Student: Which surface of the target does this binder cover? The target is a DUF86 domain-containing protein, and the binder is a nanobody. Here are both sequences, each numbered sequentially along its chain.
Target: MIYKKNQIALEDILKFCSKIEIYLKDMSKVDFENNEMVVDAVLRNLELIGEASKRLSNEFINKYLNIPWKKIIGLRNIVIHEYSDVDLDIIWDIVTKNIPETKENIQEIYHEIRNEKK
Starting binder: QVQLVESGGGLVQPGGSLRLSCAASGFRVFYYNMAWFRQAPGKEREGVSWLWGLEGTTTYVDSVKDRFTISRHNANNTVYLQMNMLKPEDTAIYYCAADKPWNSGTGVSGFAYWGQGTQVTVSS

Structure prediction before any mutation:
Amino acid sequence: MIYKKNQIALEDILKFCSKIEIYLKDMSKVDFENNEMVVDAVLRNLELIGEASKRLSNEFINKYLNIPWKKIIGLRNIVIHEYSDVDLDIIWDIVTKNIPETKENIQEIYHEIRNEKK
Amino acid sequence: QVQLVESGGGLVQPGGSLRLSCAASGFRVFYYNMAWFRQAPGKEREGVSWLWGLEGTTTYVDSVKDRFTISRHNANNTVYLQMNMLKPEDTAIYYCAADKPWNSGTGVSGFAYWGQGTQVTVSS
Repeated sequence: MIYKKNQIALEDILKFCSKIEIYLKDMSKVDFENNEMVVDAVLRNLELIGEASKRLSNEFINKYLNIPWKKIIGLRNIVIHEYSDVDLDIIWDIVTKNIPETKENIQEIYHEIRNEKK
Repeated sequence: QVQLVESGGGLVQPGGSLRLSCAASGFRVFYYNMAWFRQAPGKEREGVSWLWGLEGTTTYVDSVKDRFTISRHNANNTVYLQMNMLKPEDTAIYYCAADKPWNSGTGVSGFAYWGQGTQVTVSS
């Protein structure tokens, strides 16, 4: 039960990370800042990543401390506190640098738990 | 341009209280890791308290735990350090520091932006 919940949460996180990458494909920072629809879609997926990460068990989080889980969970707070005054410079940094790195690291963990490697 | 301006320092008797303010411009304190550091005479600058960006949690060194409280006020873009039960060993220049939210370093090298400092002196 807890193992399956963690697996589903990881699948969701990876899906939402991939959506952000698709939305931003071939887009410059200026393009992003001027496209309200893409900005809204990115913010929504950041919120979903944070909410999905909250579903991970404490045991799982403590096993993979190289992942900045608190920062990832904190992504949901961007929308709650700043939906009318979003700092797009910070969002751009997060989605172009931190999200791809997070996706890679989580993808490695996801493959590890499915393979049950020693 | 990022700027941090501390205020609220001064002379206080042992057991007294002070509230330091750090007014920020060029970024929103909600997003950034905000911290207070201090440097006592003849000592290295050391971290005192942290308010972590995005997650909103706080961290304190043991020597100030339960005496100091870091907080932020998003509307005026200001971070505070409430210092209670002050001791002579709290005497130092206090610095406000800031860094981008994804970083997690706690030391001086982990913070990119610094204020000029405000003097706190605790003496009888």

Tutor: It covers a mostly helical surface. Target residues I72, L75, I78, I90 and I94 make a greasy patch, with positive K70 and K71 on one side and negative D87 and D93 on another. In the starting design, binder W102 in CDR3 fills much of the patch, E55 in CDR2 forms a salt bridge with K71, and K100 in CDR3 forms one with D93. Everything here, structures and outcomes alike, comes from computation, not from measurement.

Student: First round. True or false: F30T/W102Q/N103A, one substitution in CDR1 and two in CDR3, would boost the binder's affinity for the target.

Tutor: False; predicted affinity goes down, by a large margin, so the working design stays as it was. F30 packs on target N77, I78 and H81, and W102 on P68, K71, I72, L75, I94 and N98, while N103 only grazes K71. The model can't place the variant reliably, so its contacts are unknown. Probably the small polar T30 and Q102 suit a greasy patch poorly, but the three substitutions can't be separated.

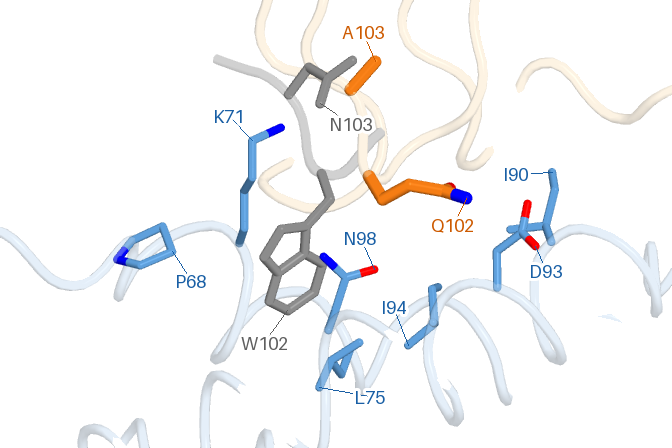
Close-up of W102Q and N103A, old side chains gray and new ones orange, with target residues including K71, L75 and N98 in blue. The close-ups each come from a single predicted structure, whose polar contacts are dashed; the text counts only contacts that most of the models share.

Student: Is binding to the target enhanced by the F30L/G53P/L54M variant, with one substitution in CDR1 and two in CDR2?

Tutor: No, it is predicted to be strongly diminished, and the working design is unchanged. L54 packs on target G74 and I78, and its backbone hydrogen-bonds to N77; G53 lies close to K71 without real contact. No trustworthy pose emerges for the variant. L30 and M54 are still greasy, so loss of hydrophobicity doesn't explain the drop. Proline's rigidity at 53 may matter, but nothing here isolates it.

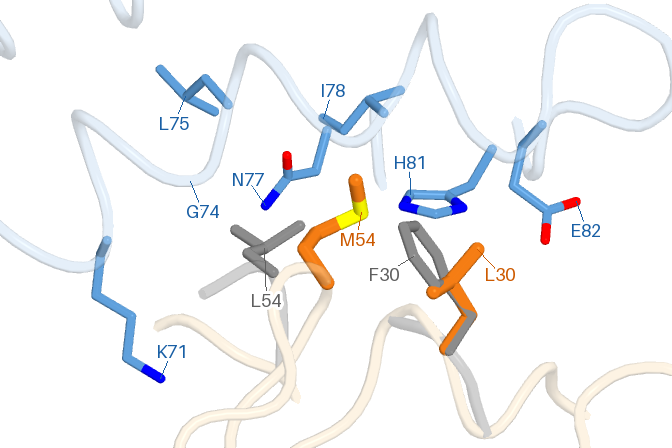
Close-up of F30L and L54M, laid onto the earlier design's pose, with target residues including G74, N77 and I78.

Student: May I ask you to tell me whether the F30W/Y31I/L54Q variant binds the target less or more avidly than the working design? Two of these are in CDR1 and one is in CDR2.

Tutor: Less avidly, and by a lot, according to the prediction; nothing is carried forward. Y31 packs on target I78, D87 and I90, between the neighborhoods of F30 and L54. Again the variant's pose is too uncertain to read. Putting polar Q54 where leucine meets I78 is a plausible weakness, though the blame could lie with any of the three.

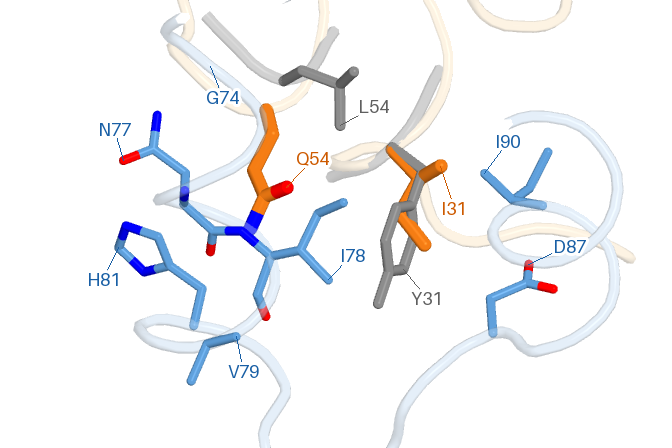
Close-up of Y31I and L54Q, laid onto the earlier design's pose, with target residues including G74, I78 and I90.

Student: Does the Y31G/L54S/E55D variant represent an improvement in binding to the target? It shortens three side chains, one in CDR1 and two in CDR2.

Tutor: No, a regression, and a large one by prediction, so the working design stands. E55 packs on target K70 and K71 and makes the salt bridge with K71. D55 keeps the negative charge on a shorter side chain, while G31 and S54 give up most of their greasy surface, which probably hurts. With no dependable pose, the three losses can't be ranked.

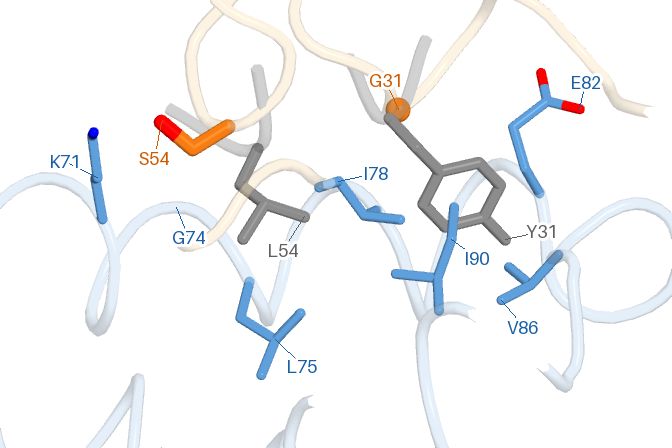
Close-up of Y31G and L54S, with target residues including G74, I78 and I90.

Student: Would the binder bind better or worse after Y31W alone, in CDR1?

Tutor: Better, says the prediction, and W31 joins the working design. W31 still packs on target I78, D87 and I90, and adds L75 and V86 plus a side-chain hydrogen bond to the backbone of D85. There is a cost: N33 loses its hydrogen bond to K71, and F30 its packing on N77. The larger aromatic ring likely pays for that by covering more of the greasy patch.

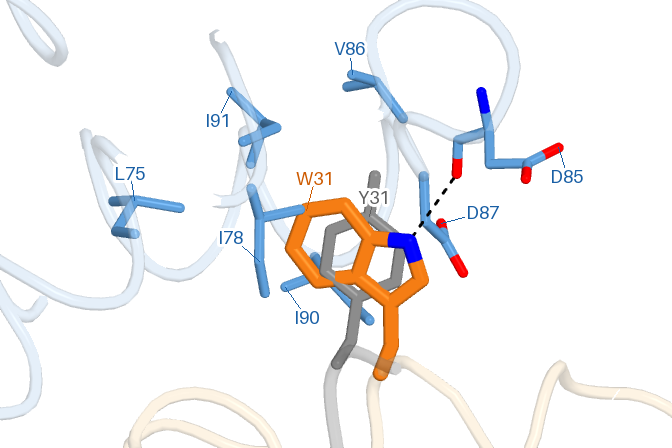
Close-up of Y31W, with target residues including L75, I78, D85 and I90.

Student: Hey, W31Y/G56D/N103W, one substitution in each CDR: good idea or bad idea for binding?

Tutor: Bad idea; predicted binding drops a long way, and W31 stays. Y31 keeps target I78, V86 and D87 but loses L75 and I90. D56 hardly meets N77, and W103 packs on N98 where N103's backbone had a hydrogen bond to K71. The whole pose shifts, so this round alone can't say which substitution does the harm.

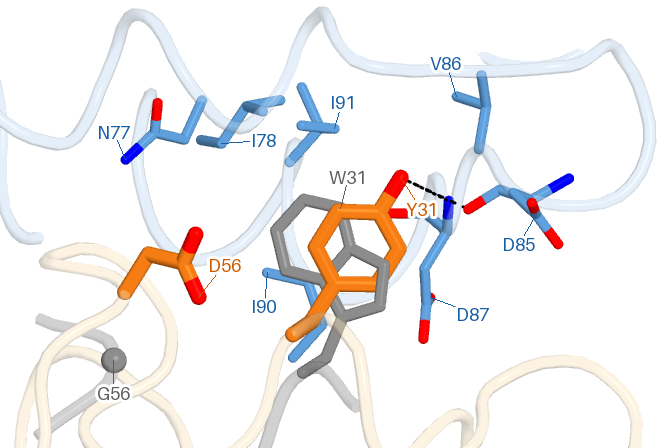
Close-up of W31Y and G56D, with target residues including N77, I78, D87 and I90.

Student: Then take one of them alone. True or false: N103W, in CDR3, would boost the binder's affinity for the target.

Tutor: False; predicted affinity falls far, and N103 is kept. This substitution is enough for a large drop by itself. W103 again packs on target N98 and loses the backbone hydrogen bond to K71. Nearby, E55 loses its salt bridge with K71 and P101 its backbone hydrogen bond there, though W102's backbone gains one. The likely reason is that bulky tryptophan disturbs the cluster around K71.

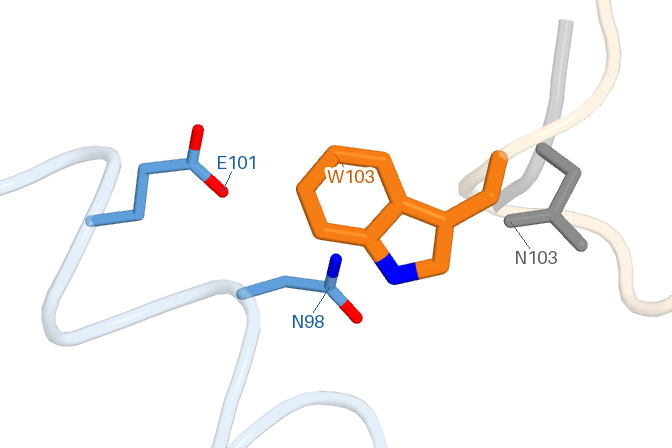
Close-up of N103W, with target residues N98 and E101.

Student: Is binding to the target enhanced by the W102T variant, next door in CDR3?

Tutor: No, predicted binding is greatly diminished, and W102 remains. W102 packs on target P68, K71, I72, I94 and N98; T102 keeps only N98. Threonine is probably just too small to cover this patch. L54 gains a backbone hydrogen bond to N77, which doesn't make up the difference.

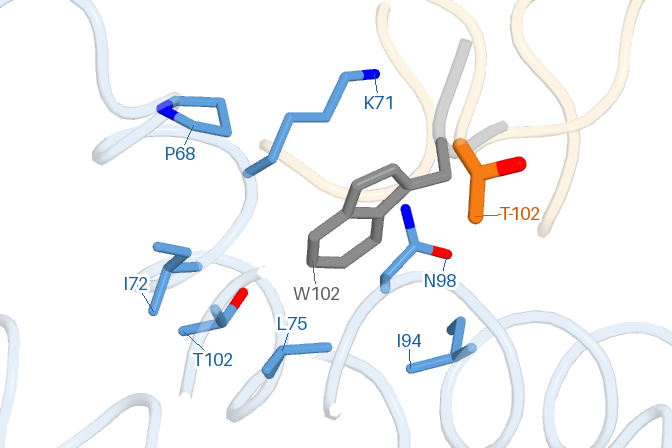
Close-up of W102T, with target residues including P68, I72, I94 and N98.

Student: May I ask you to tell me whether the W31V/K100R/P101Y variant binds the target less or more avidly than the working design? It has one substitution in CDR1 and two in CDR3.

Tutor: More avidly, by prediction, and all three are carried forward. V31 is left with only target I90. R100, however, forms salt bridges with both D89 and D93, where K100 had D93 alone, and it also packs on I90. Y101 keeps P101's backbone hydrogen bond to K71, adds a side-chain one to K71's backbone, and packs on K71. The CDR3 gains probably outweigh the loss at 31, but the round doesn't divide the credit.

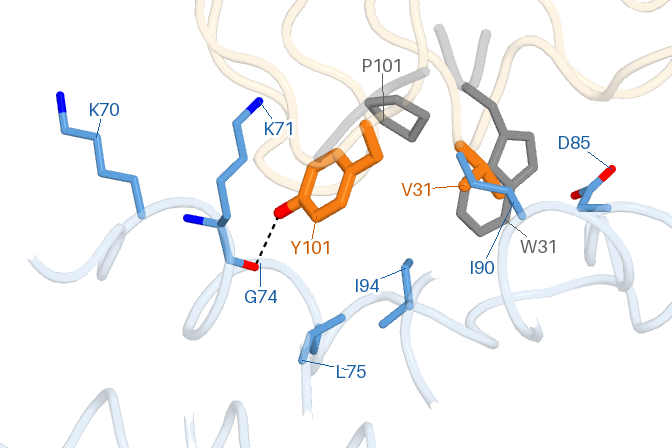
Close-up of W31V and P101Y, with target residues including K71, L75, D85 and I90.

Student: Does the V31Y variant, which puts the starting residue back in CDR1, represent an improvement in binding to the target?

Tutor: Yes, a predicted improvement, and Y31 enters the working design beside R100 and Y101. V31 touches only target I90. Y31 packs on V86, D87, I90 and I91, and its side chain hydrogen-bonds to the backbone of I78. An aromatic ring with a polar tip seems to suit this mixed spot better than a small greasy side chain.

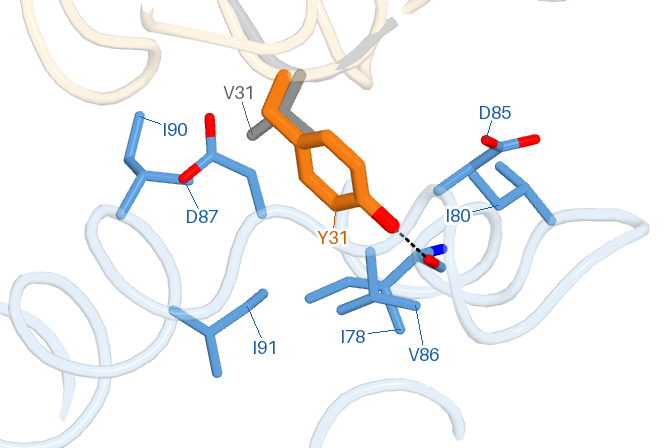
Close-up of V31Y, with target residues including I78, V86, D87 and I90.

Student: Would the binder bind better or worse after Y32L/Y101F/N103F, one substitution in CDR1 and two in CDR3?

Tutor: Worse, apparently, and much worse in the prediction; the working design is untouched. Y32 packs on target I90, while Y101 and N103 both hydrogen-bond to K71. F101 lacks the hydroxyl that tyrosine can use for such a bond, which may contribute. The model settles on no reliable pose, so the shares stay unknown.

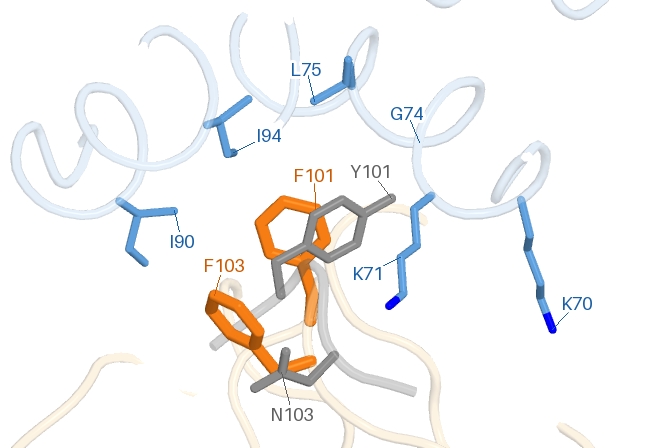
Close-up of Y101F and N103F, with target residues including K70, K71, L75 and I90.

Student: Hey, E55L, in CDR2: good idea or bad idea for binding?

Tutor: Bad idea; predicted binding drops, plainly though not as steeply as in the previous round, and E55 stays. L55 still packs on target K70 but loses the salt bridge with K71, as an uncharged side chain must. Hydrogen bonds from Y31 to I78 and from N33 to K71 vanish as well. Beside two lysines, a negative charge is probably worth more than grease.

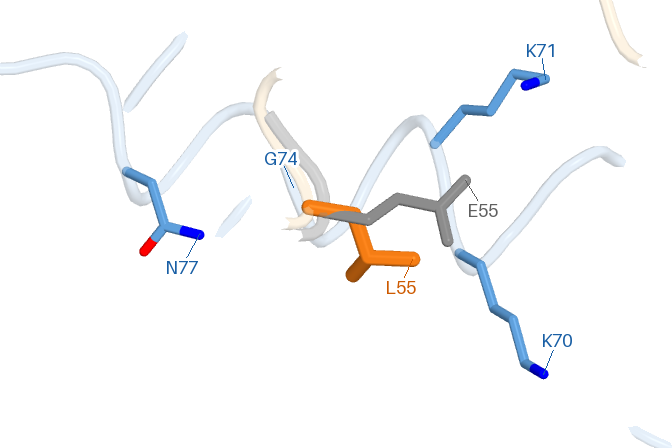
Close-up of E55L, with target residues K70, K71, G74 and N77.

Student: True or false: Y101W, in CDR3, would boost the binder's affinity for the target.

Tutor: False; predicted affinity goes down sharply, and Y101 is kept. W101 packs on target K71, L75 and I94, more greasy contact than Y101 has, yet both hydrogen bonds between residue 101 and K71 are gone. The extra packing apparently doesn't replace that polar link.

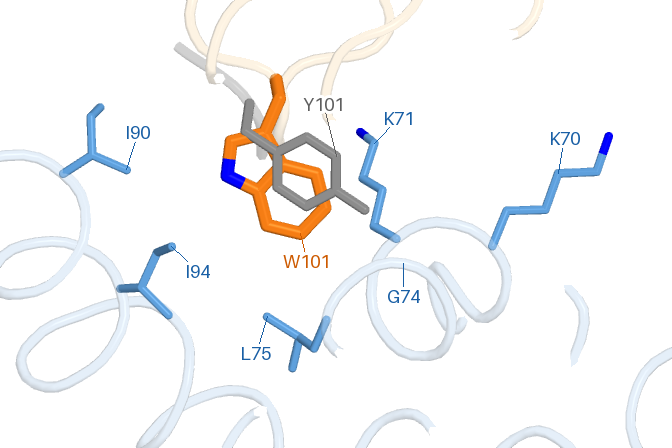
Close-up of Y101W, with target residues including K71, L75, I90 and I94.

Student: Is binding to the target enhanced by the S104N variant, a little further along CDR3?

Tutor: No, it is predicted to be essentially unaltered, so the substitution isn't adopted. Both S104 and N104 sit at the fringe, only just reaching target K71, which fits a level result. The model also drops Y31's hydrogen bond to I78, with no visible penalty overall.

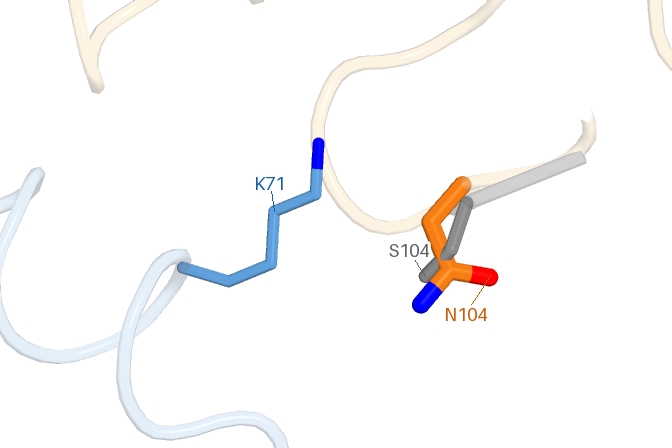
Close-up of S104N, with target residue K71.

Student: May I ask you to tell me whether the N33H variant, in CDR1, binds the target less or more avidly than the working design?

Tutor: Less avidly, with a large predicted loss, and N33 stays. N33 hydrogen-bonds to target K71. Histidine is bulkier and can carry a positive charge, a doubtful neighbor for a lysine. That is only a guess, since the variant has no dependable pose.

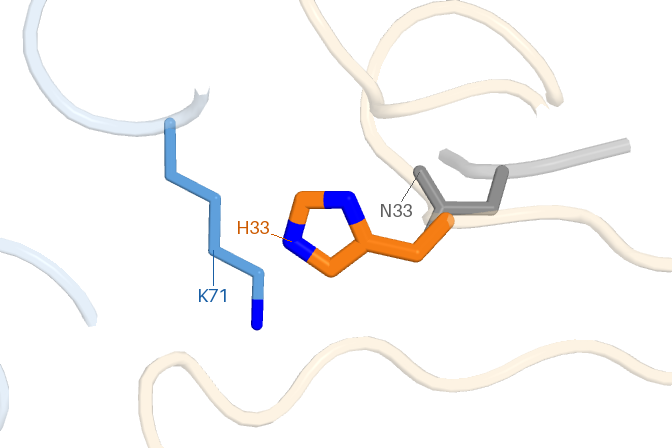
Close-up of N33H, with target residue K71.

Student: Does the R28Q/F30Y/Y101R variant represent an improvement in binding to the target? Two substitutions are in CDR1 and one is in CDR3.

Tutor: No, a large regression by prediction, and none is kept. R28 has a salt bridge with target D85; Q28 has only hydrogen bonds, to S84 and the backbone of D85. Y30 keeps N77 and I80 and gains a hydrogen bond to N77's backbone, so its contacts show no fault. R101 finds no lasting contact, perhaps because its positive charge is unwelcome near K71. The round can't apportion the loss.

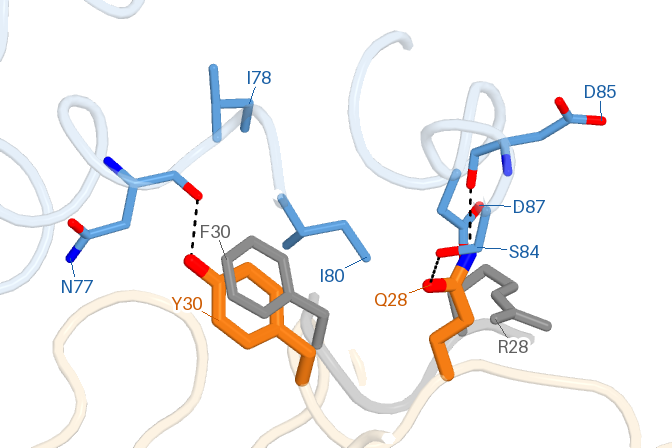
Close-up of R28Q and F30Y, with target residues including N77, I80, S84 and D85.

Student: So which design ends up best overall?

Tutor: The one that V31Y produces, predicted to be far better than the start. Since Y31 is back to the original residue, it differs from the start only by K100R/P101Y. That pair together accounts for the predicted gain, though neither is tested alone.
Final binder: QVQLVESGGGLVQPGGSLRLSCAASGFRVFYYNMAWFRQAPGKEREGVSWLWGLEGTTTYVDSVKDRFTISRHNANNTVYLQMNMLKPEDTAIYYCAADRYWNSGTGVSGFAYWGQGTQVTVSS

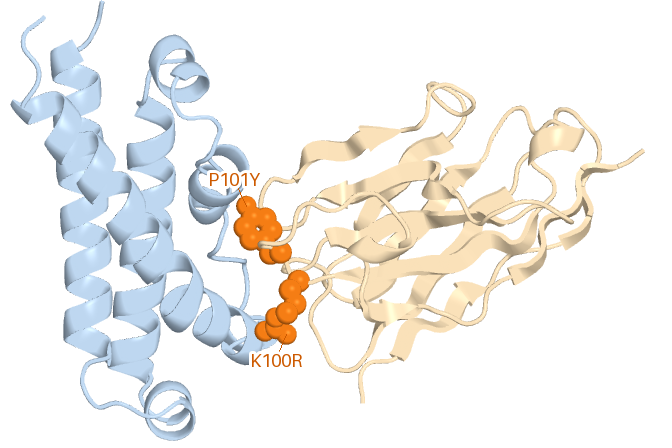
The whole final complex, target pale blue and binder pale orange, with the side chains that differ from the start as orange spheres.

Student: What does this target want from a binder, then?

Tutor: The predictions favor a large aromatic at 102 to fill the patch around I72 and I94; threonine there is costly. At 31 they favor an aromatic: tryptophan beats tyrosine in the starting design, and tyrosine beats valine later, but tryptophan isn't tried alongside R100 and Y101.

Around target K71, they favor a negative side chain at 55, asparagine at 33 and 103, and tyrosine at 101, which both packs and hydrogen-bonds. Leucine at 55, histidine at 33 and tryptophan at 101 or 103 each lower predicted binding when tried alone. Facing D89 and D93, a positive side chain at 100 fits, with arginine reaching both, though its gain is never separated from Y101's.

Positions 28, 30, 32 and 54 also make contacts, but they change only in combinations, so keeping R28, F30, Y32 and L54 is the cautious choice, not a proven need. Position 104 tolerates asparagine. What to avoid, above all, is trading the polar links to K71 for extra grease, or giving up the aromatic cover over the patch.